# Reading a nanobody interface on a phosphatase domain

An isoleucine on a strand sat at the heart of this site, touched by both CDR1 and CDR2 of the starting nanobody. It belonged to the target, a tyrosine-protein phosphatase domain-containing protein from Cryptophyceae.

Target sequence: MAAKVVPPFRFAIVEVGVYRGAYPTLKNFAFLKSLHLKTMISLIPETPTNDLEDFCAMEGIQHIHHMVEKRKDDLTITVKDVVSILSTIVRSSQLPIYVHCLDGSEVTGLVFACLRRLQAWHYECIVNEFCRYARSGEISSAGV

Starting nanobody: EVQLVESGGGLVQAGGSLRLSCVASGISIKFDELAWYRQPPGNERDWVATIGLRETLYADSVKGRFTVSRDNAKNTLYLQMNSLEPEDTATYYCWDNDNEIWGQGTLVTVSS

A model of the two together, with the target as the first chain:
């Protein structure tokens, strides 16, 4: 049986060639391959698993890992991390790109809220986008 | 009540064309990320296509044959299916990613 084509949990299109979602599992690799990714950014506390690293190597995807974990009321992501991530996202030579964390919610959501501030989105639009993917539906005190 | 209602399914010969519609009520789909999925008989749902505000993505199996579009004035998502093959036989569902709502499905049968 051919592998089913299943998007990662909370997969979404942010911009042309800019995608977000949860940590991809084996069942998601056929979908991710169809995107022809140049770059993947993992925003997770642990080193990415061997199957994800092997997938990226096989597909020629540049795999970038930022050690980020969600704590009770904040995230461990630094300004330097955010600047690096956003600098990658805005470079056309790095696209198409998939940016993910574990569940595709708050950590990934913070990065894209920051992108929307750079794009001069109105605050309510940023909040609405963030809440679409957040479990609570509200921005934490550590948010934008 | 918020719902998505698909229509336009039916029996068609291989090589034929069919257009599916998904009409939304109780919500506006104007700014939503929407998708088509299909469930072949006895199998799980597979992704077909996604339409966002900036980009449209297609599964490799349908690329070049299927076209997704939306008509915001009619609050309707479309799937134009050309060059249909028996392997396209399935129940087709629309999905609103923003509201996390499925339609009830419409059956497409492609005869050889």
């Amino acid at each position: 049986m051919a592998a089913k084509v299943v998007p990662p949990f909370r997969f979404a299109i942010v911009e042309v060639g800019v995608y977000r979602g949860a940590y991809p599992t084996l069942k998601n690799f056929a979908f991710l391959k169809s995107l022809h990714l140049k770059t993947m950014i993992s925003l997770i506390p642990e080193t990415p698993t061997n199957d994800l690293e092997d997938f990226c190597a096989m597909e020629g995807i540049q795999h970038i890992h930022h050690m980020v974990e969600k704590r009770k009321d904040d995230l461990t992501i630094t300004v330097k991390d955010v600047v690096s991530i956003l600098s990658t996202i805005v470079r056309s030579s790095q696209l198409p790109i998939y940016v993910h964390c574990l569940d595709g919610s708050e950590v990934t959501g913070l990065v894209f809220a920051c992108l929307r501030r750079l794009q001069a989105w109105h605050y309510e639009c940023i909040v609405n986008e963030f809440c679409r993917y957040a479990r609570s539906g509200e921005i934490s005190s550590a948010g934008v | 009540e918020v719902q998505l209602v698909e229509s336009g399914g039916g029996l068609v010969q291989a090589g034929g064309s069919l257009r599916l519609s998904c009409v939304a009520s109780g919500i506006s789909i104007k700014f939503d990320e929407l998708a088509w999925y299909r469930q072949p008989p006895g199998n799980e749902r597979d992704w077909v296509a996604t339409i966002g505000l900036r980009e449209t993505l297609y599964a490799d199996s349908v690329k070049g044959r299927f076209t997704v579009s939306r008509d915001n004035a009619k609050n309707t998502l479309y799937l134009q299916m050309n060059s249909l093959e028996p392997e396209d036989t399935a129940t087709y569902y629309c999905w609103d990613n923003d509201n996390e709502i499925w339609g009830q499905g419409t059956l497409v049968t492609v005869s050889s």

All interfaces were computer models, and effects on binding were predicted from them rather than measured. Each mutant was made from and compared with the incumbent, the best design so far. Substitutions always refer to the nanobody, which is numbered sequentially rather than by an antibody scheme.

## The target's strands and the loops facing them

The first mutant combined E to Y at position 33 with E to W at position 55. In CDR1, E33 had rested against target A12 and I13, hydrogen-bonding to the I13 backbone. In CDR2, E55 had touched target V16 and Y19, with hydrogen bonds to Y19 and the G17 backbone. The mutant was predicted to bind far worse. No reliable pose emerged, perhaps because aromatic rings could not reproduce those polar contacts.

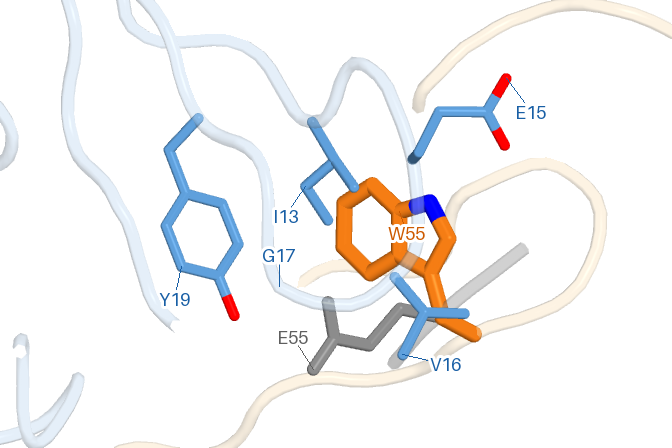
E to W at position 55, overlaid on the incumbent's pose, with the old side chain gray, the new one orange and target V16, G17 and Y19 blue. Each close-up shows one of several predicted models, with close polar atoms joined by dashes; the text goes by what most predictions agree on, which may be fewer bonds.

Next, E to L at position 33 accompanied R to I at position 54, where arginine had formed a salt bridge with target E15. Predicted binding was far worse, and the pose uncertain. Both new side chains lacked polar groups, and either loss could have been responsible.

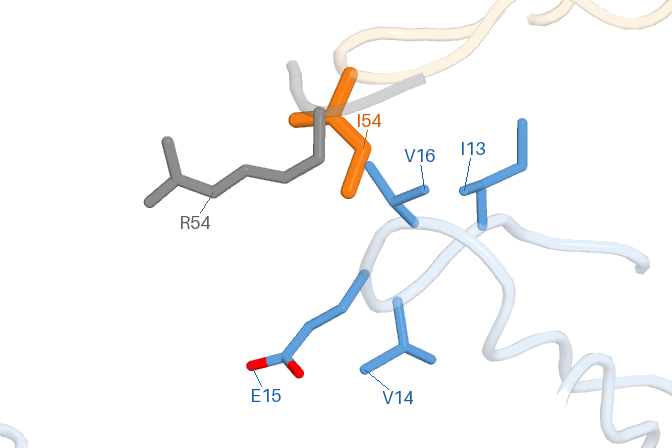
R to I at position 54, near target E15 and V16.

L to T at position 57 changed a CDR2 leucine nestled among target F11, I13, Y19 and L35. This alone was predicted to make binding far worse. With no dependable pose, the likely explanation was that threonine was too short and polar for this hydrophobic patch.

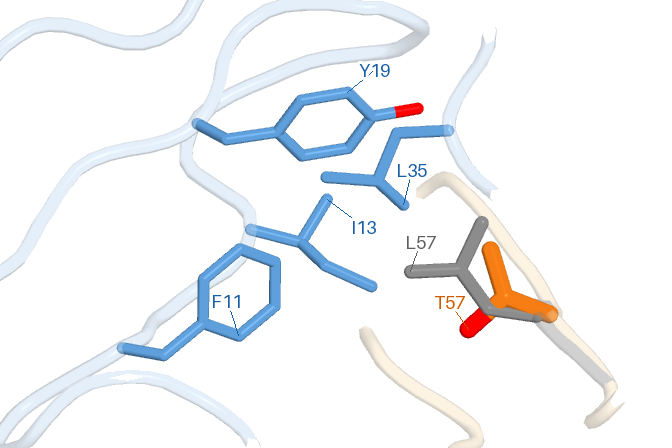
L to T at position 57, overlaid on the incumbent's pose beside target F11, I13, Y19 and L35.

In CDR3, N to H at position 97 replaced a hydrogen-bond partner of the target's F11 backbone. The mutant was predicted to bind worse. Its placement was uncertain, but the ring may have fitted poorly beside the strand.

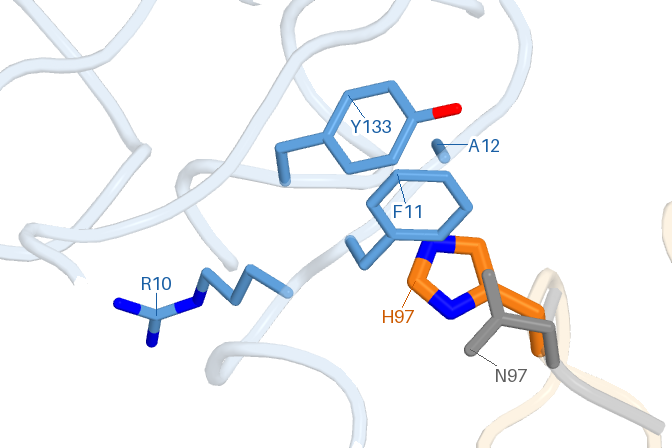
N to H at position 97, near target R10, F11 and A12.

Another mutant carried E to F at position 33, E to I at position 55 and D to E at position 98. The glutamates had bonded to the target backbone, and D98 had paired with target R132. Binding was predicted to be far worse, with no clear pose. Lost hydrogen bonds were plausible culprits, although no substitution was isolated.

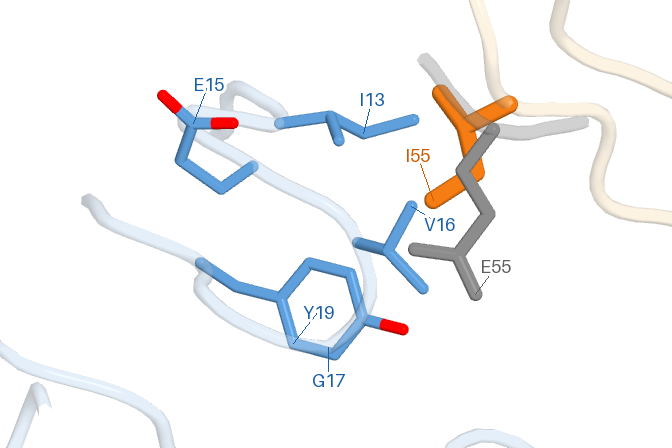
E to I at position 55, overlaid on the incumbent's pose near target V16, G17 and Y19.

L to M at position 57, N to Q at position 97 and D to S at position 98 altered the contacts with the target's hydrophobic patch, F11 backbone and R132, respectively. This mutant was predicted to bind far worse and could not be placed reliably. Changes in shape, reach or charge might each have contributed.

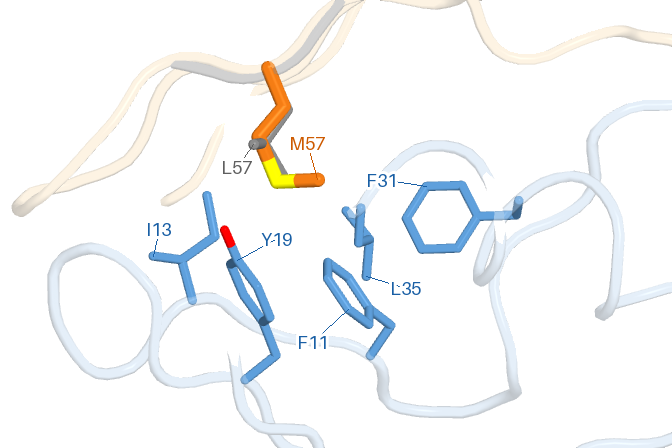
L to M at position 57, overlaid on the incumbent's pose among target F11, I13, Y19 and L35.

R to N at position 54 and E to D at position 55 shortened the partners of target E15 and Y19. The prediction was for far worse binding. The pose was unresolved, but asparagine could not supply a salt bridge, and aspartate may have fallen short of its partners.

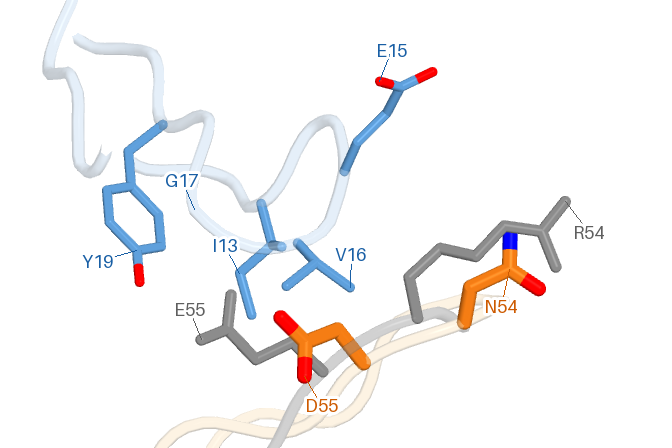
R to N at position 54 and E to D at position 55, near target E15, G17 and Y19.

E to N at position 33 and E to Q at position 55 put amides where acids had bonded to the target backbone at I13 and G17. The mutant was predicted to bind better and became the incumbent. Both amides kept the old contacts. Elsewhere, binder T50 gained contact with target I13, and binder E100 formed a salt bridge with target R10. Binder E44 and L57 lost their packing against target K4 and Y19, respectively, and binder W47 lost its backbone hydrogen bond with target V5. Amides both donate and accept hydrogen bonds and cost less to bury than charges, which may have favored the pair.

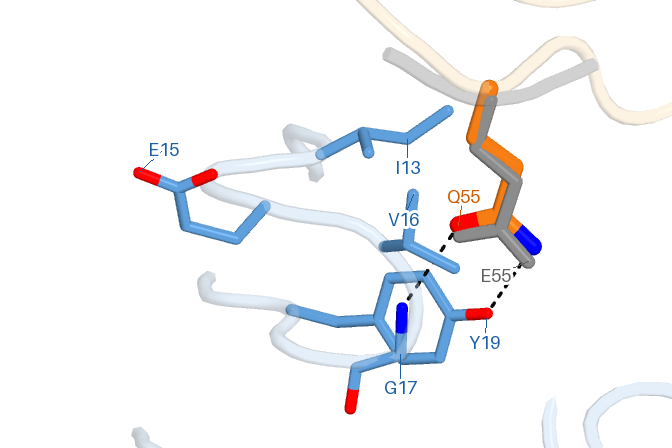
E to Q at position 55, near target V16, G17 and Y19.

## The center of the site and its flanking arginines

N to Q at position 33, L to Y at position 57 and E to Y at position 100 changed the partners of the target's I13 backbone, hydrophobic patch and R10. Predicted binding became far worse. No trustworthy pose remained, and crowding or the missing salt bridge could have explained the result.

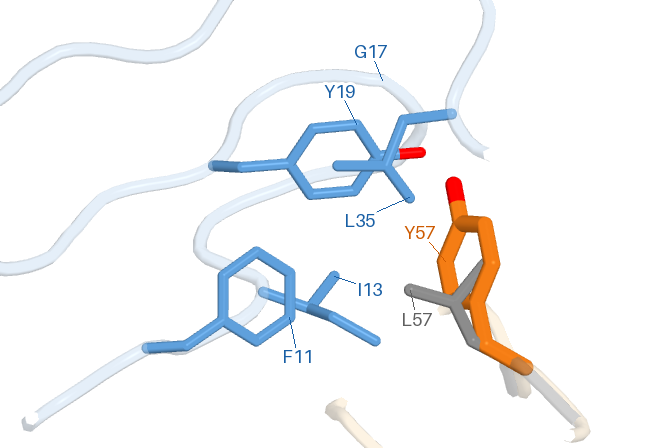
L to Y at position 57, overlaid on the incumbent's pose near target F11, I13, Y19 and L35.

D to P at position 98 replaced an aspartate that had no stable target contact in this incumbent. The mutant was predicted to bind about as well and was not kept. Proline lay against target R132 and Y133 and made a backbone hydrogen bond to target R135, while binder N97 bonded to the target's F11 backbone. These added contacts did not explain the unchanged outcome.

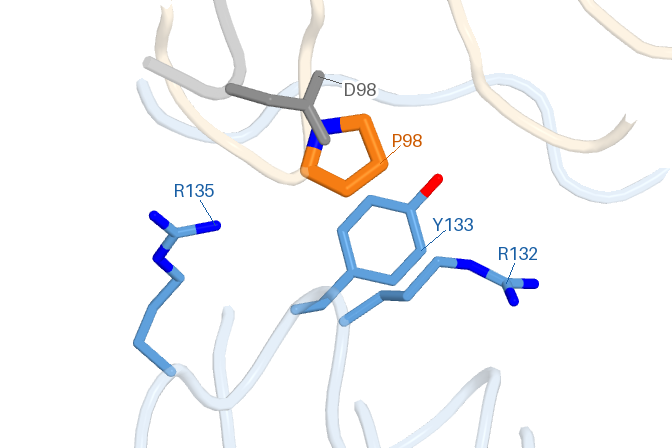
D to P at position 98, near target R132, Y133 and R135.

T to M at position 50, Q to M at position 55 and E to N at position 100 replaced residues touching target I13, the V16 to Y19 segment and R10, respectively. The mutant was predicted to bind far worse, without a settled pose. Extra bulk beside target I13 or lost polar contacts were possible causes.

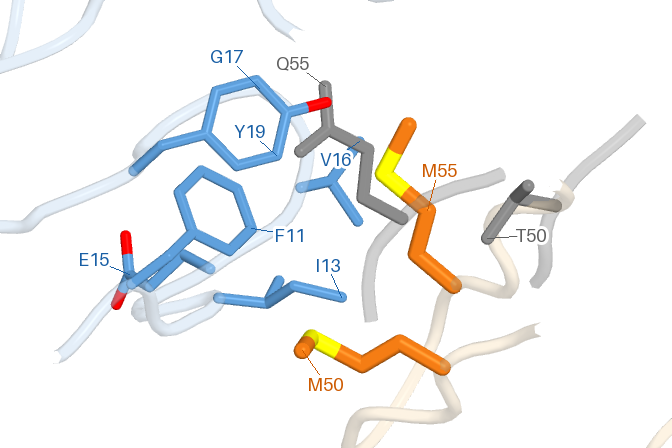
T to M at position 50 and Q to M at position 55, near target I13, G17 and Y19.

N to V at position 33 changed only the residue that touched target A12 and bonded to the I13 backbone. Binding was predicted to be far worse. The geometry was uncertain, but valine's inability to make that side-chain hydrogen bond probably mattered.

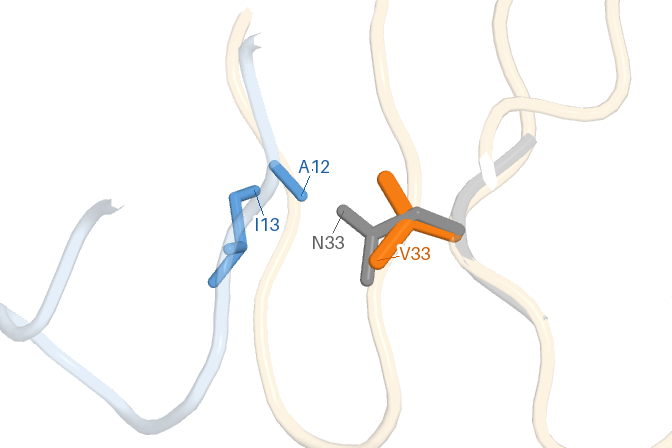
N to V at position 33, overlaid on the incumbent's pose beside target A12 and I13.

N to M at position 33 exchanged the same backbone partner for a longer, flexible chain. This too was predicted to bind far worse, with no reliable pose. Together with valine, it suggested that nonpolar packing could not replace the hydrogen bond.

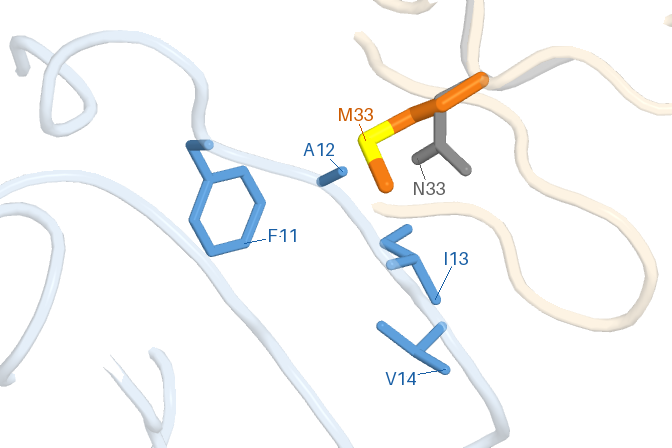
N to M at position 33, overlaid on the incumbent's pose beside target A12 and I13.

N to T at position 33, G to Y at position 52 and L to E at position 57 surrounded target I13, which the old residues had bonded to, grazed and leaned against, respectively. The predicted result was far worse binding. No pose was convincing, and a charge in the hydrophobic patch was one of several possible causes.

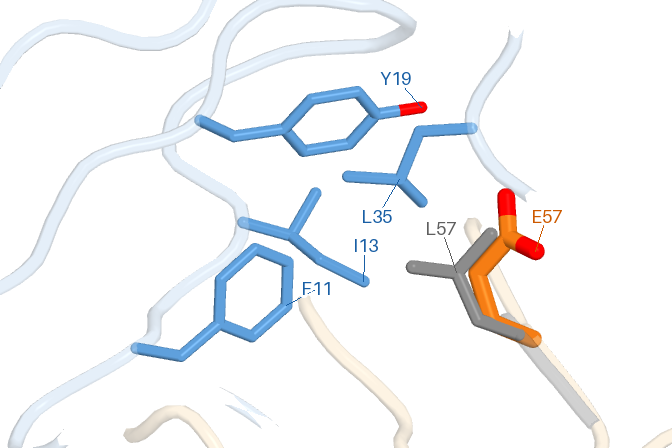
L to E at position 57, overlaid on the incumbent's pose among target F11, I13, Y19 and L35.

## The target's R132 helix and G17 loop

D to E at position 32 came with N to V at position 97 and D to P at position 98. Neither aspartate had held a lasting contact, and N97 had only brushed target R10, F11 and A12. The mutant was predicted to bind better, and all three substitutions were carried forward. E32 formed a salt bridge with target R132, P98 rested on target R132 and Y133, and V97 made only glancing contacts. Binder E100 also gained packing against target F9. Proline alone had made little difference, so the gain probably involved glutamate's longer reach, the valine or the combination.

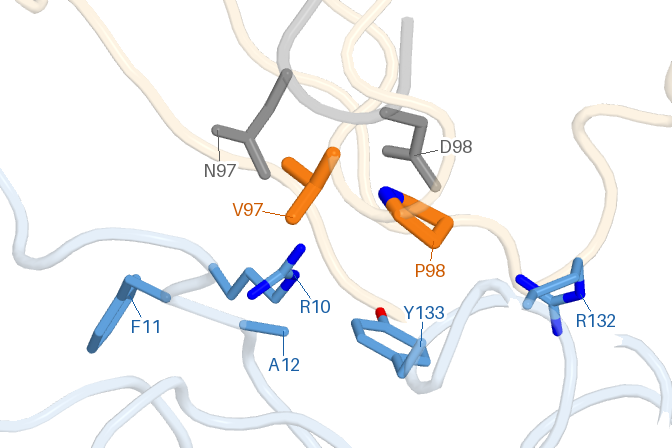
N to V at position 97 and D to P at position 98, near target F11, R132 and Y133.

N to G at position 99 removed a CDR3 side chain with no consistent target partner. This mutant was predicted to bind better and became the incumbent. Glycine merely skimmed target R132, but binder E32 now packed against that arginine, and framework D46 formed a salt bridge with target K4. The benefit was probably indirect, perhaps through greater backbone freedom beside the proline.

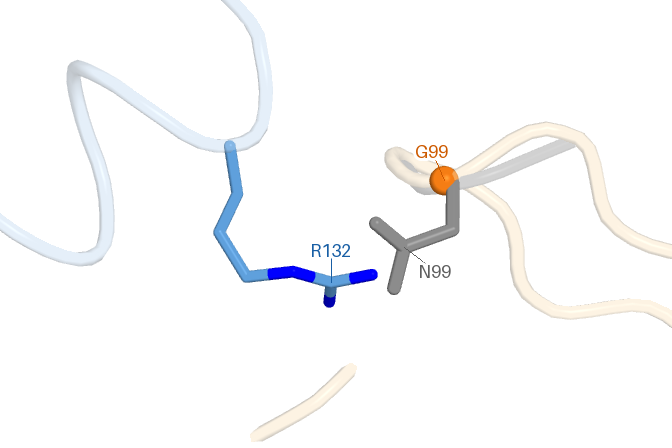
N to G at position 99, near target R132.

Q to E at position 55 restored the acid where glutamine had contacted target V16, G17 and Y19. Predicted binding was about the same, so the incumbent stayed. Glutamate kept those contacts, although binder E32 lost its packing against target R132. Reach and hydrogen bonding seemed to matter more than charge here, hinting that the earlier gain from the amide pair owed more to binder N33.

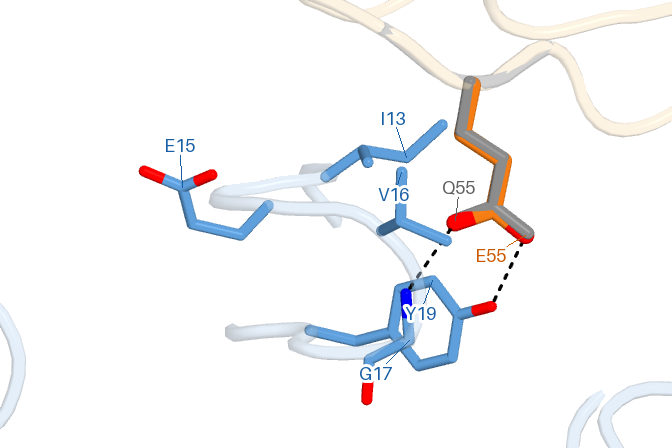
Q to E at position 55, near target V16, G17 and Y19.

## The whole interface

The best design carried E32, N33, Q55, V97, P98 and G99. It was predicted to bind far better than the starting nanobody, and its interface was modelled with confidence.

Final nanobody: EVQLVESGGGLVQAGGSLRLSCVASGISIKFENLAWYRQPPGNERDWVATIGLRQTLYADSVKGRFTVSRDNAKNTLYLQMNSLEPEDTATYYCWDVPGEIWGQGTLVTVSS

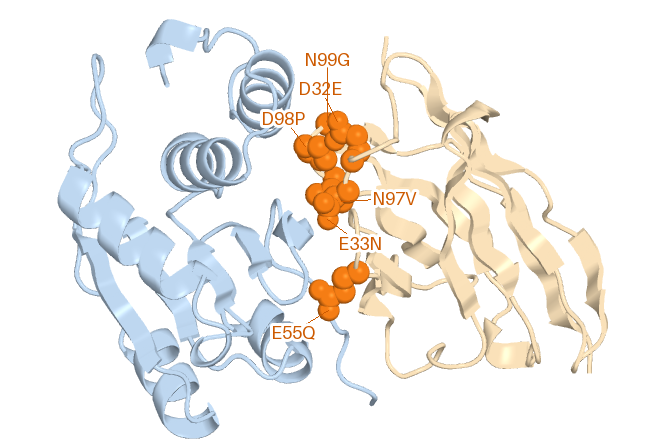
The final complex, with the target pale blue, the binder pale orange and side chains that differ from the start as orange spheres.

At the center, the predictions favored polar side chains able to reach the target backbone: asparagine at position 33 for target I13, and glutamine or glutamate at position 55 for target G17 and the nearby Y19. They also favored leucine at position 57 against target F11, I13 and L35. Binder T50 and W47 added packing, though neither was tested alone.

Around this core, the favored design matched the target's charges. Binder E32 and D96 paired with target R132, binder R54 with target E15, binder E100 with target R10, and binder E44 and D46 with target K4. Binder P98 lay against the target helix, with a flexible glycine following it.

The predictions argued against nonpolar residues at position 33, threonine at position 57 and histidine at position 97. Nonpolar or shortened side chains at position 55, and other replacements for binder L57, also looked unfavorable, although these were tried only alongside other substitutions.